# Side-chain changes in a minibinder against a cyanobacterial translation initiation factor

The target is a translation initiation factor from Cyanophyceae, possibly a single domain of it.

Target sequence: MTKNRVVYREFGAPDEDDQTQNEVELPPHQQNVRIQVTRRGRGGKTVTEVTGFQTTTEVLAKLTKQLKNQCGAGGTAKEQAIEIQGDCSQKILQFLVGLGYKAKISGK

Starting binder: SRELEKEMLKEEVEEFVEYVKKGDLDKAQSHLDSAIDYIEDLLGVKGEVDKLLQSMMKEVKKDPSKAEKLIKVLKAFEKLAQ

Here is the predicted structure of the unmutated complex.
Amino acid sequence: MTKNRVVYREFGAPDEDDQTQNEVELPPHQQNVRIQVTRRGRGGKTVTEVTGFQTTTEVLAKLTKQLKNQCGAGGTAKEQAIEIQGDCSQKILQFLVGLGYKAKISGK
Amino acid sequence: SRELEKEMLKEEVEEFVEYVKKGDLDKAQSHLDSAIDYIEDLLGVKGEVDKLLQSMMKEVKKDPSKAEKLIKVLKAFEKLAQ
């Protein structure tokens, strides 16, 4: 069985359905995540951009909430990316590596 | 997705209100910034909401009694973005 969520079967009505059209989700260690502090926020404000995810929108939203909590800051979920207000690169790195991501901080 | 952005916006607005009421205006500012990001993306505008809400936030920092008006305006934009 493959794909989104475990499928099961019971005799009498075998269920071979893989879940239909699901977003891609790779294991964390296969995701090369980059963390970059930039001044591309509105009005030149500092934001920490986290890019390179290959996961579902649900997982990304959960990660965004977790990173916001780690940093004590606002955050925005984007397409396979997360923006956290301010410079939070070290806390984000530590958190993501702890979850198994191949995370690295990029210089500006 | 738009639906994810709408949910995340709701959360940023809730966090903003919470920190304003606690008097932690630095954290409130942080959540306001992210709420504005979502609102402008959802409404397809560029800077108009930011200019208004940042001006109002500056007034709240000088006079916290103005916080309720900012909260009402922010929630109106959130509702419009839904």

Every structure and every effect on binding described here comes from computation, and none has been measured.

## E11K/E12L/I36M

In the starting binder, E11 and E12 form salt bridges with target K65 and K68, respectively. E12 also hydrogen bonds to the target's G75 backbone, and I36, in helix 2, rests against target R42.

Once E11K/E12L/I36M is made, the predicted interaction is badly undermined, and the binder has no reliable placement. Losing both acids and putting a lysine opposite the target's lysines is a plausible cause, though the three changes can't be separated.

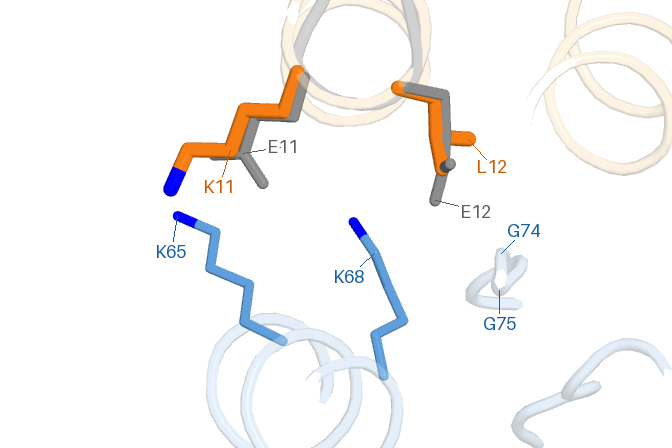
E12L and E11K, laid onto the earlier pose near target K65, K68 and G75, with old side chains gray, new ones orange and target residues blue. In every panel, a dashed line is a polar contact in that particular model; some don't hold up in repeat predictions, and the text doesn't count them.

## S30D

Binder S30, in helix 2, touches target A73 and hydrogen bonds to the backbone of G74.

For S30D, the computed call is much worse, with no trustworthy docking position. Serine can donate a hydrogen bond, while aspartate normally cannot, and a charge may be hard to accommodate so close to this loop's backbone.

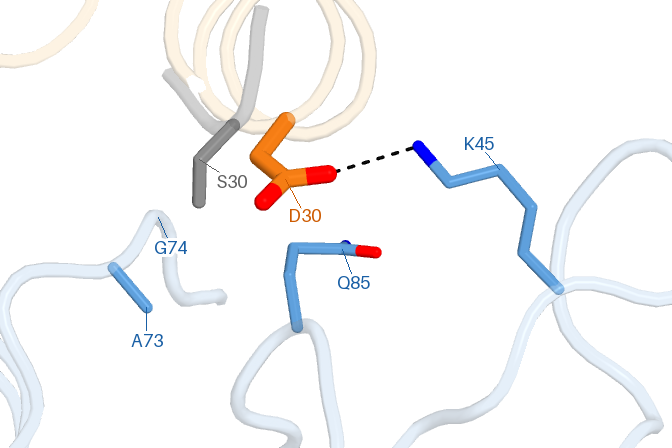
S30D beside target K45, A73, G74 and Q85.

## S34A

Binder S34 lies over target G74 and G75, making hydrogen bonds to the G75 backbone and to Q85.

Relative to the starting design, S34A is predicted to bind better. Alanine gives up those hydrogen bonds but still covers the glycines, and binder D37 now reaches target T76. Glycines leave their backbone exposed, so a methyl group probably fits closely there without the cost of burying a hydroxyl. Alanine also favors a helix. S34A is carried forward.

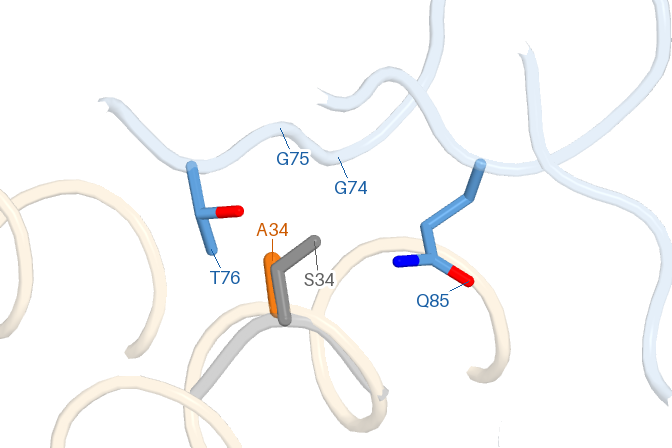
S34A with target G74, G75, T76 and Q85.

## D37P

One turn along helix 2, binder D37 forms a salt bridge with target R42 and touches T76, but also sits near the like-charged E83.

When D37P is modeled, the complex is stabilized. The proline ring contacts both R42 and T76, and the backbone of binder A34 gains a hydrogen bond to T76. Binder E40 picks up a salt bridge to R42, while D33 loses its salt bridge and backbone hydrogen bond to that arginine.

Proline is usually awkward in a helix, but here its compact shape and the removal of a charge near E83 may outweigh that. The best design so far now carries S34A/D37P.

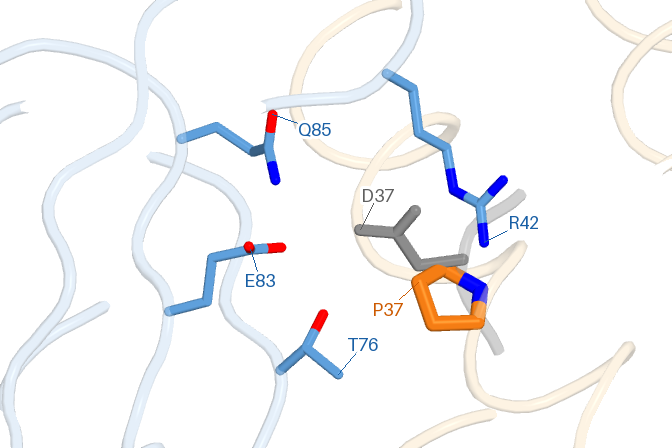
D37P among target R42, T76, E83 and Q85.

## M8N

Binder M8 extends from helix 1 to target A61, T64 and A77.

Once M8N is made, the modeled interaction is greatly weakened. Asparagine holds no lasting contact with the target. It is shorter and more polar than methionine, so it probably can neither reach nor suit this patch of methyl groups.

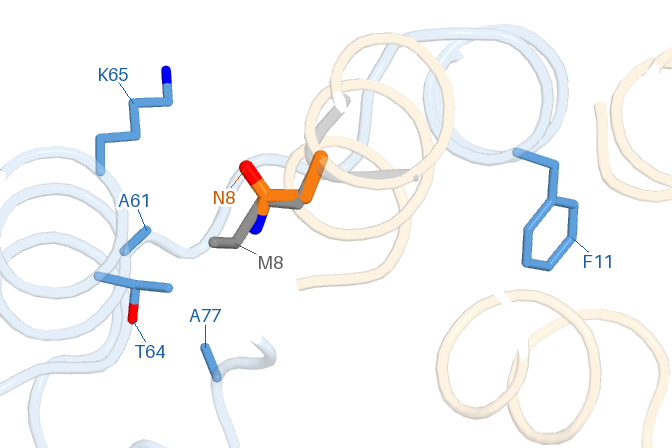
M8N near target A61, T64, K65 and A77.

## A34Y

Binder A34 covers target G74 and G75, with its backbone hydrogen bonded to T76.

The prediction for A34Y is much worse. Tyrosine actually touches more of the target, adding E83 and Q85 and hydrogen bonding to E83, and other new hydrogen bonds appear nearby. However, binder L4 leaves target T57, and binder D33 loses its packing against K45 and Q85. The ring likely forces the binder to shift, and the extra contacts don't make up for the altered fit.

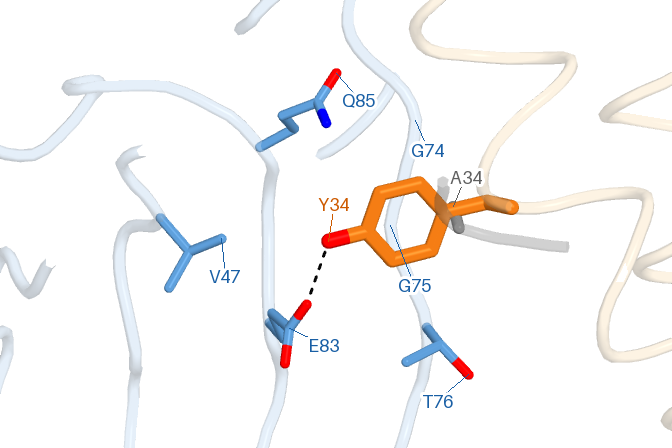
A34Y with target G74, G75, T76, E83 and Q85.

## M8N/H31A/P37F

Binder M8 contacts target A61, T64 and A77, H31 leans on G74, and P37 sits against R42 and T76.

Relative to the best design so far, M8N/H31A/P37F is expected to be a far poorer binder, and no convincing complex emerges. M8N is very damaging by itself, so this variant says little about the other two changes.

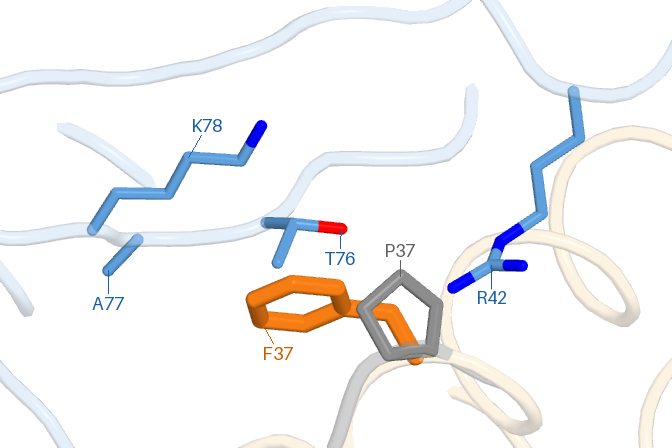
P37F, laid onto the earlier pose, near target R42, T76, A77 and K78.

## S30N/I36K/E40M

Binder S30 hydrogen bonds to the target's G74 backbone. I36 and E40 both meet target R42, the first by packing and the second through a salt bridge.

When S30N/I36K/E40M is modeled, the complex is strongly destabilized. N30 keeps the backbone hydrogen bond and touches target A73 and Q85, but neither K36 nor M40 stays in contact, and binder P37 comes away from R42. Removing an acid and adding a base beside that arginine seems the likeliest trouble, although no change is tested alone.

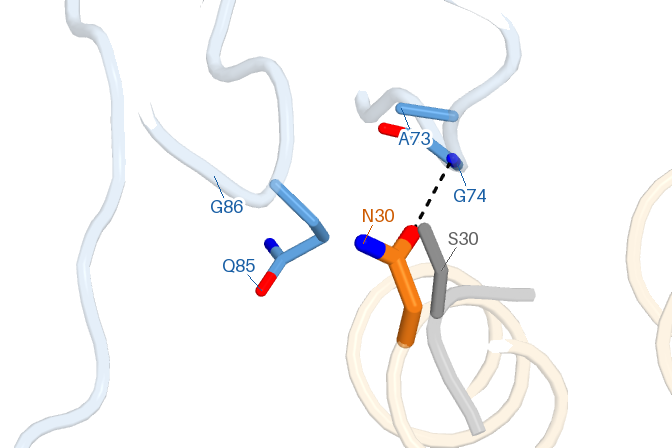
S30N beside target A73, G74, Q85 and G86.

## E5D/E12A/E40P

Binder E5 only grazes target F11 and G12. Binder E12 pairs with K68 and hydrogen bonds to the G75 backbone, while E40 pairs with R42.

Once E5D/E12A/E40P is made, the predicted interaction suffers severely, and the binding position becomes uncertain. The side chains behind both salt bridges are gone, and helix 2 must take another proline. Either could be responsible.

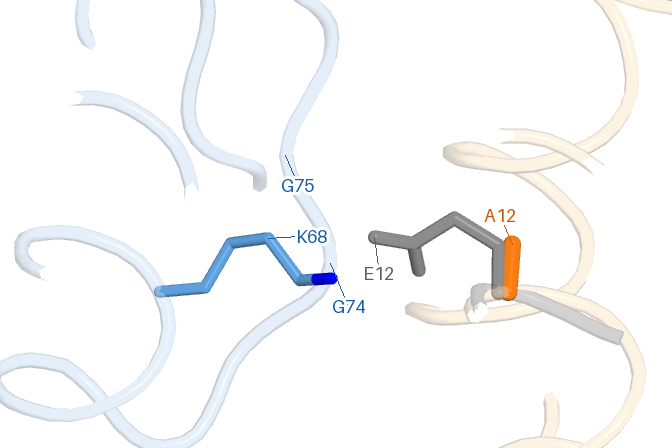
E12A, laid onto the earlier pose, near target K68, G74 and G75.

## E5A/S30N/A34F

Binder E5 brushes target F11 and G12, S30 bonds to the G74 backbone, and A34 sits over G74 and G75.

For E5A/S30N/A34F, the computed verdict is far worse, with no dependable arrangement of the two proteins. Given the result for A34Y, another aromatic ring over the glycines is the main suspect, but the other changes may contribute.

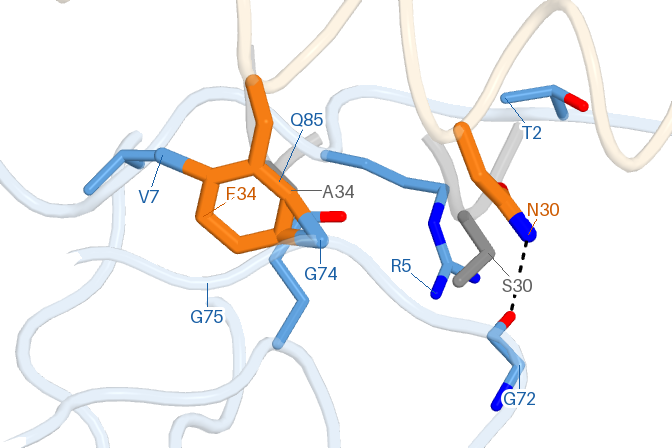
A34F and S30N, shown with target residues including G72, G74, G75 and Q85.

## A34Q

This variant changes only binder A34, the methyl group against target G74 and G75.

Compared with the best design so far, A34Q is predicted to bind far more weakly, and it cannot be placed with confidence. Glutamine is flexible and polar, yet it suffers as tyrosine does. That points to size as the main limit here, presumably because helix 2 runs so close to the target's backbone.

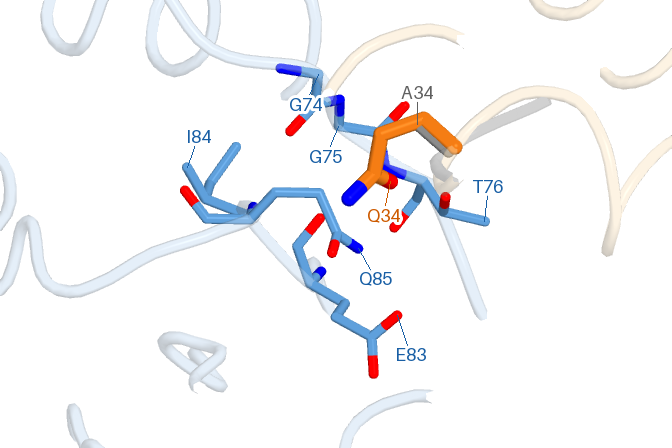
A34Q, laid onto the earlier pose, near target G74, G75, T76, E83 and Q85.

## E12T/Y38N/D41L

Binder E12 engages target K68 and the G75 backbone. Y38 lies against T76 and hydrogen bonds to the A77 backbone, and D41 touches target G12.

When E12T/Y38N/D41L is modeled, the complex is much less stable. T12 hardly reaches K68 or G75, and binder E11 loses its own salt bridge to K68. N38 hydrogen bonds to T76, while L41 only skims target K78. Leaving K68 without its acidic partners may be the main cost, though that remains an inference from a triple change.

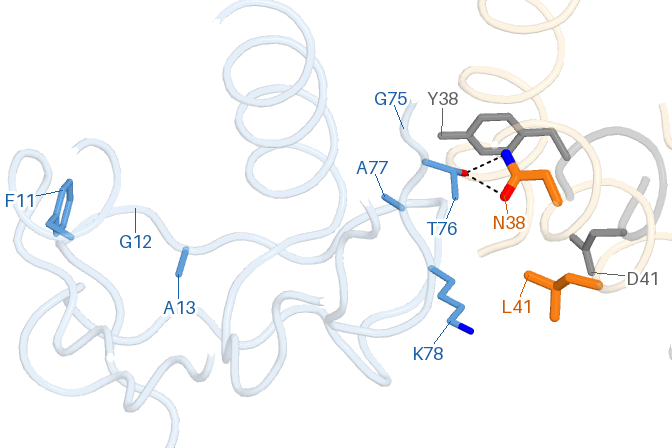
Y38N and D41L near target F11, G12, T76, A77 and K78.

## P37V

Binder P37 contacts both R42 and T76 on the target.

Once P37V is made, the predicted interaction is weakened. Valine keeps T76 but misses R42, and binder I36 and D50 lose their packing and salt bridge, respectively, with that arginine. The A34 backbone bond to T76 also goes, and a new salt bridge from binder D41 to target K78 doesn't compensate. Being small and nonpolar is apparently not enough, so proline's ring or its effect on the backbone probably matters.

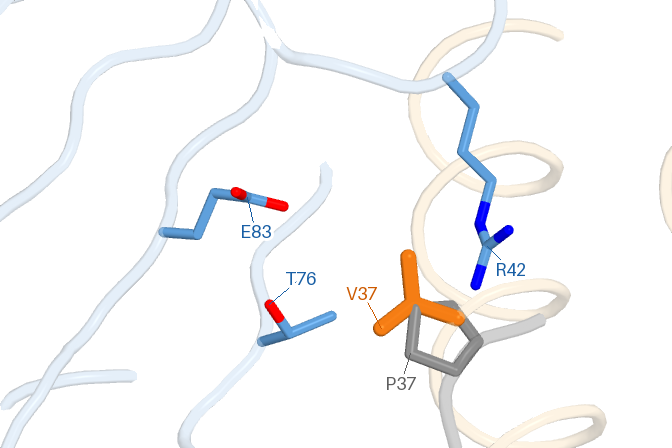
P37V with target R42, T76 and E83.

## H31Y/A34L/D50K

Binder H31 and A34 both touch target G74, with A34 also covering G75. D50, in helix 3, forms a salt bridge with R42.

The modeled call on H31Y/A34L/D50K is much worse, and the binder finds no clear position. Leucine probably crowds the glycines, and lysine would face a like charge in R42. The effect of H31Y can't be read through those two.

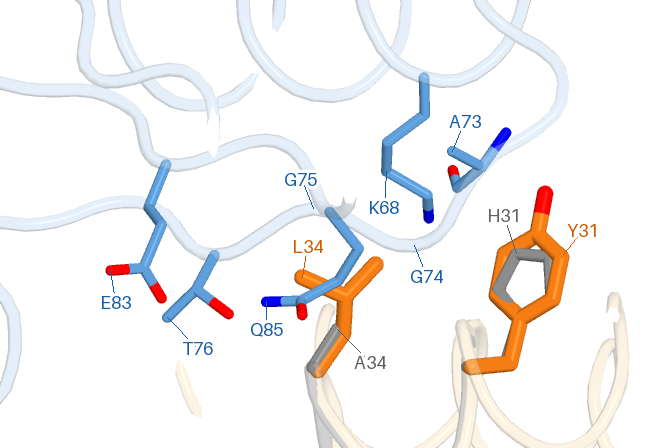
A34L and H31Y, laid onto the earlier pose, near target A73, G74, G75 and T76.

## S30E

Binder S30 makes its hydrogen bond to the backbone of target G74.

Against the best design so far, S30E gives a far poorer predicted binder, with no credible docked structure. Both acids have now been very costly as single changes, whereas neutral asparagine can keep the hydrogen bond. Negative charge, or the lack of a donor, is the likely problem.

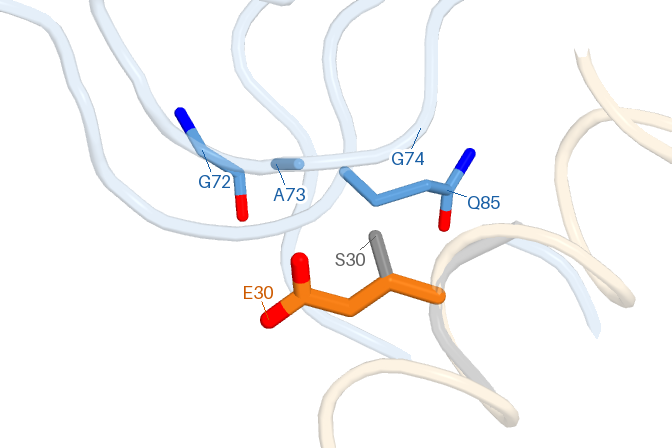
S30E, laid onto the earlier pose, beside target G72, A73, G74 and Q85.

## Y38N

Binder Y38 rests on target T76 and hydrogen bonds to the A77 backbone.

When Y38N is modeled alone, the complex is essentially unaffected. Asparagine still touches T76 and now hydrogen bonds to it. Binder L4 and M8 gain contacts, while A34, I36 and P37 lose some, which may roughly balance out.

The aromatic ring therefore looks dispensable, and the large drop with E12T/Y38N/D41L more likely involves the other two changes. With no gain from asparagine, Y38 stays.

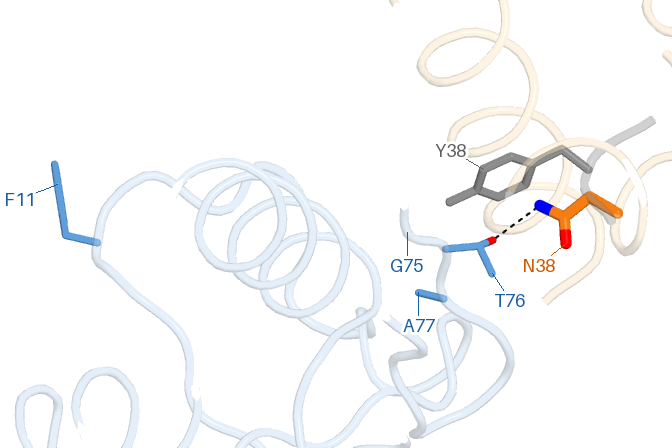
Y38N near target F11, G75, T76 and A77.

## E5D/E11Q/S30T

Binder E5 has only glancing contact with target F11 and G12. Binder E11 forms salt bridges with K65 and K68, and S30 bonds to the G74 backbone.

Once E5D/E11Q/S30T is made, the computed interaction deteriorates sharply, leaving the binding mode unresolved. Glutamine keeps glutamate's shape without its charge, and threonine adds a branch close to the target's loop. Both are reasonable suspects, and neither is isolated.

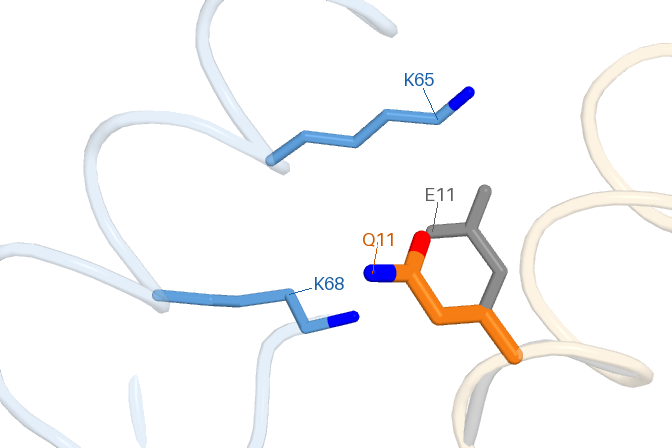
E11Q, laid onto the earlier pose, opposite target K65 and K68.

## D50S

Binder D50 lies against target R42 and pairs with its charge.

For D50S, the predicted call is worse. Serine makes no persistent contact, and binder I36, P37 and E40 all lose their hold on R42 too. The aspartate probably keeps this long, flexible arginine where the other residues can meet it.

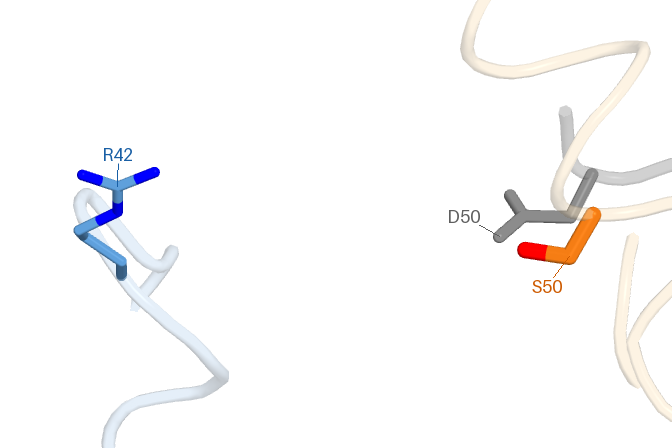
D50S beside target R42.

## L4I/E5D/D33Y

Binder L4 touches target F11 and T57, and E5 sits at the fringe by F11 and G12. Binder D33 contacts target K45 and Q85, forming a salt bridge with K45.

Relative to the best design so far, L4I/E5D/D33Y is predicted to be a better binder. I4 meets target T57 and E58, D5 has no regular contact, and Y33 gives up K45 and Q85 to lie against R42. Binder Q54 also reaches R42, S30 touches Q85, and M8 shifts from A61 and A77 toward K65.

An aromatic ring is a good partner for arginine, so Y33 is an appealing explanation, but no change can be credited individually. E5D is at least tolerated here, which suggests that it is not the main problem in the earlier variants containing it. All three changes are kept.

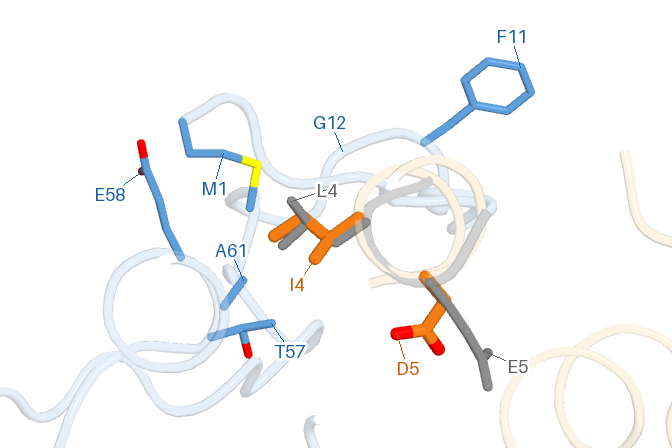
L4I and E5D near target F11, G12, T57, E58 and A61.

## The resulting design

The best design overall is L4I/E5D/D33Y/S34A/D37P. It is predicted to bind far better than the starting binder, and its interface is modeled with confidence.

Final sequence: SREIDKEMLKEEVEEFVEYVKKGDLDKAQSHLYAAIPYIEDLLGVKGEVDKLLQSMMKEVKKDPSKAEKLIKVLKAFEKLAQ

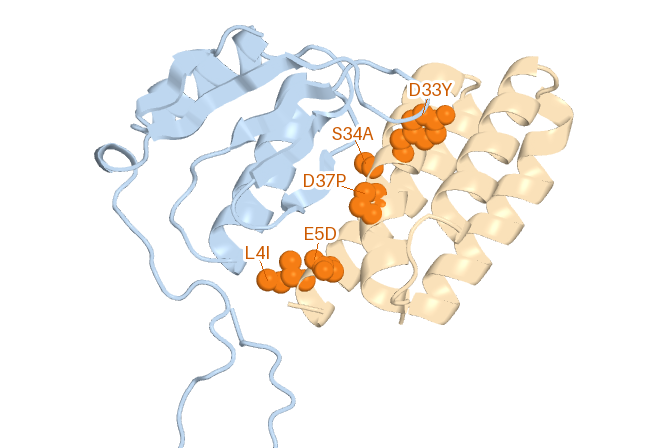
The whole final complex, with the target pale blue, the binder pale orange and side chains that differ from the start as orange spheres.

## What this target wants from a binder

The predictions favor a close fit of helix 2 against target G74, G75 and T76. Binder position 34 does best with alanine, and every variant with something larger than serine there falls far behind. Position 30 suits a small, neutral hydrogen-bond donor, so avoid acids. At 37, proline is preferred to both aspartate and valine, while 38 accepts tyrosine or asparagine.

Target R42 is the other focus. The models favor an acid at binder position 50, with I36, P37, Y33 and Q54 gathered around the arginine. Lysines at 36 or 50 look risky, although they appear only in combined changes.

On helix 1, the predictions favor methionine over a short polar residue at position 8, with leucine or isoleucine at 4 against target T57. Glutamates at 11 and 12 complement target K65 and K68. Every variant replacing either is predicted to bind far worse, though always alongside other changes.

Finally, don't judge a change by its hydrogen bonds alone. Alanine at 34 gives some up and improves predicted binding, while tyrosine at the same position adds some and greatly weakens it.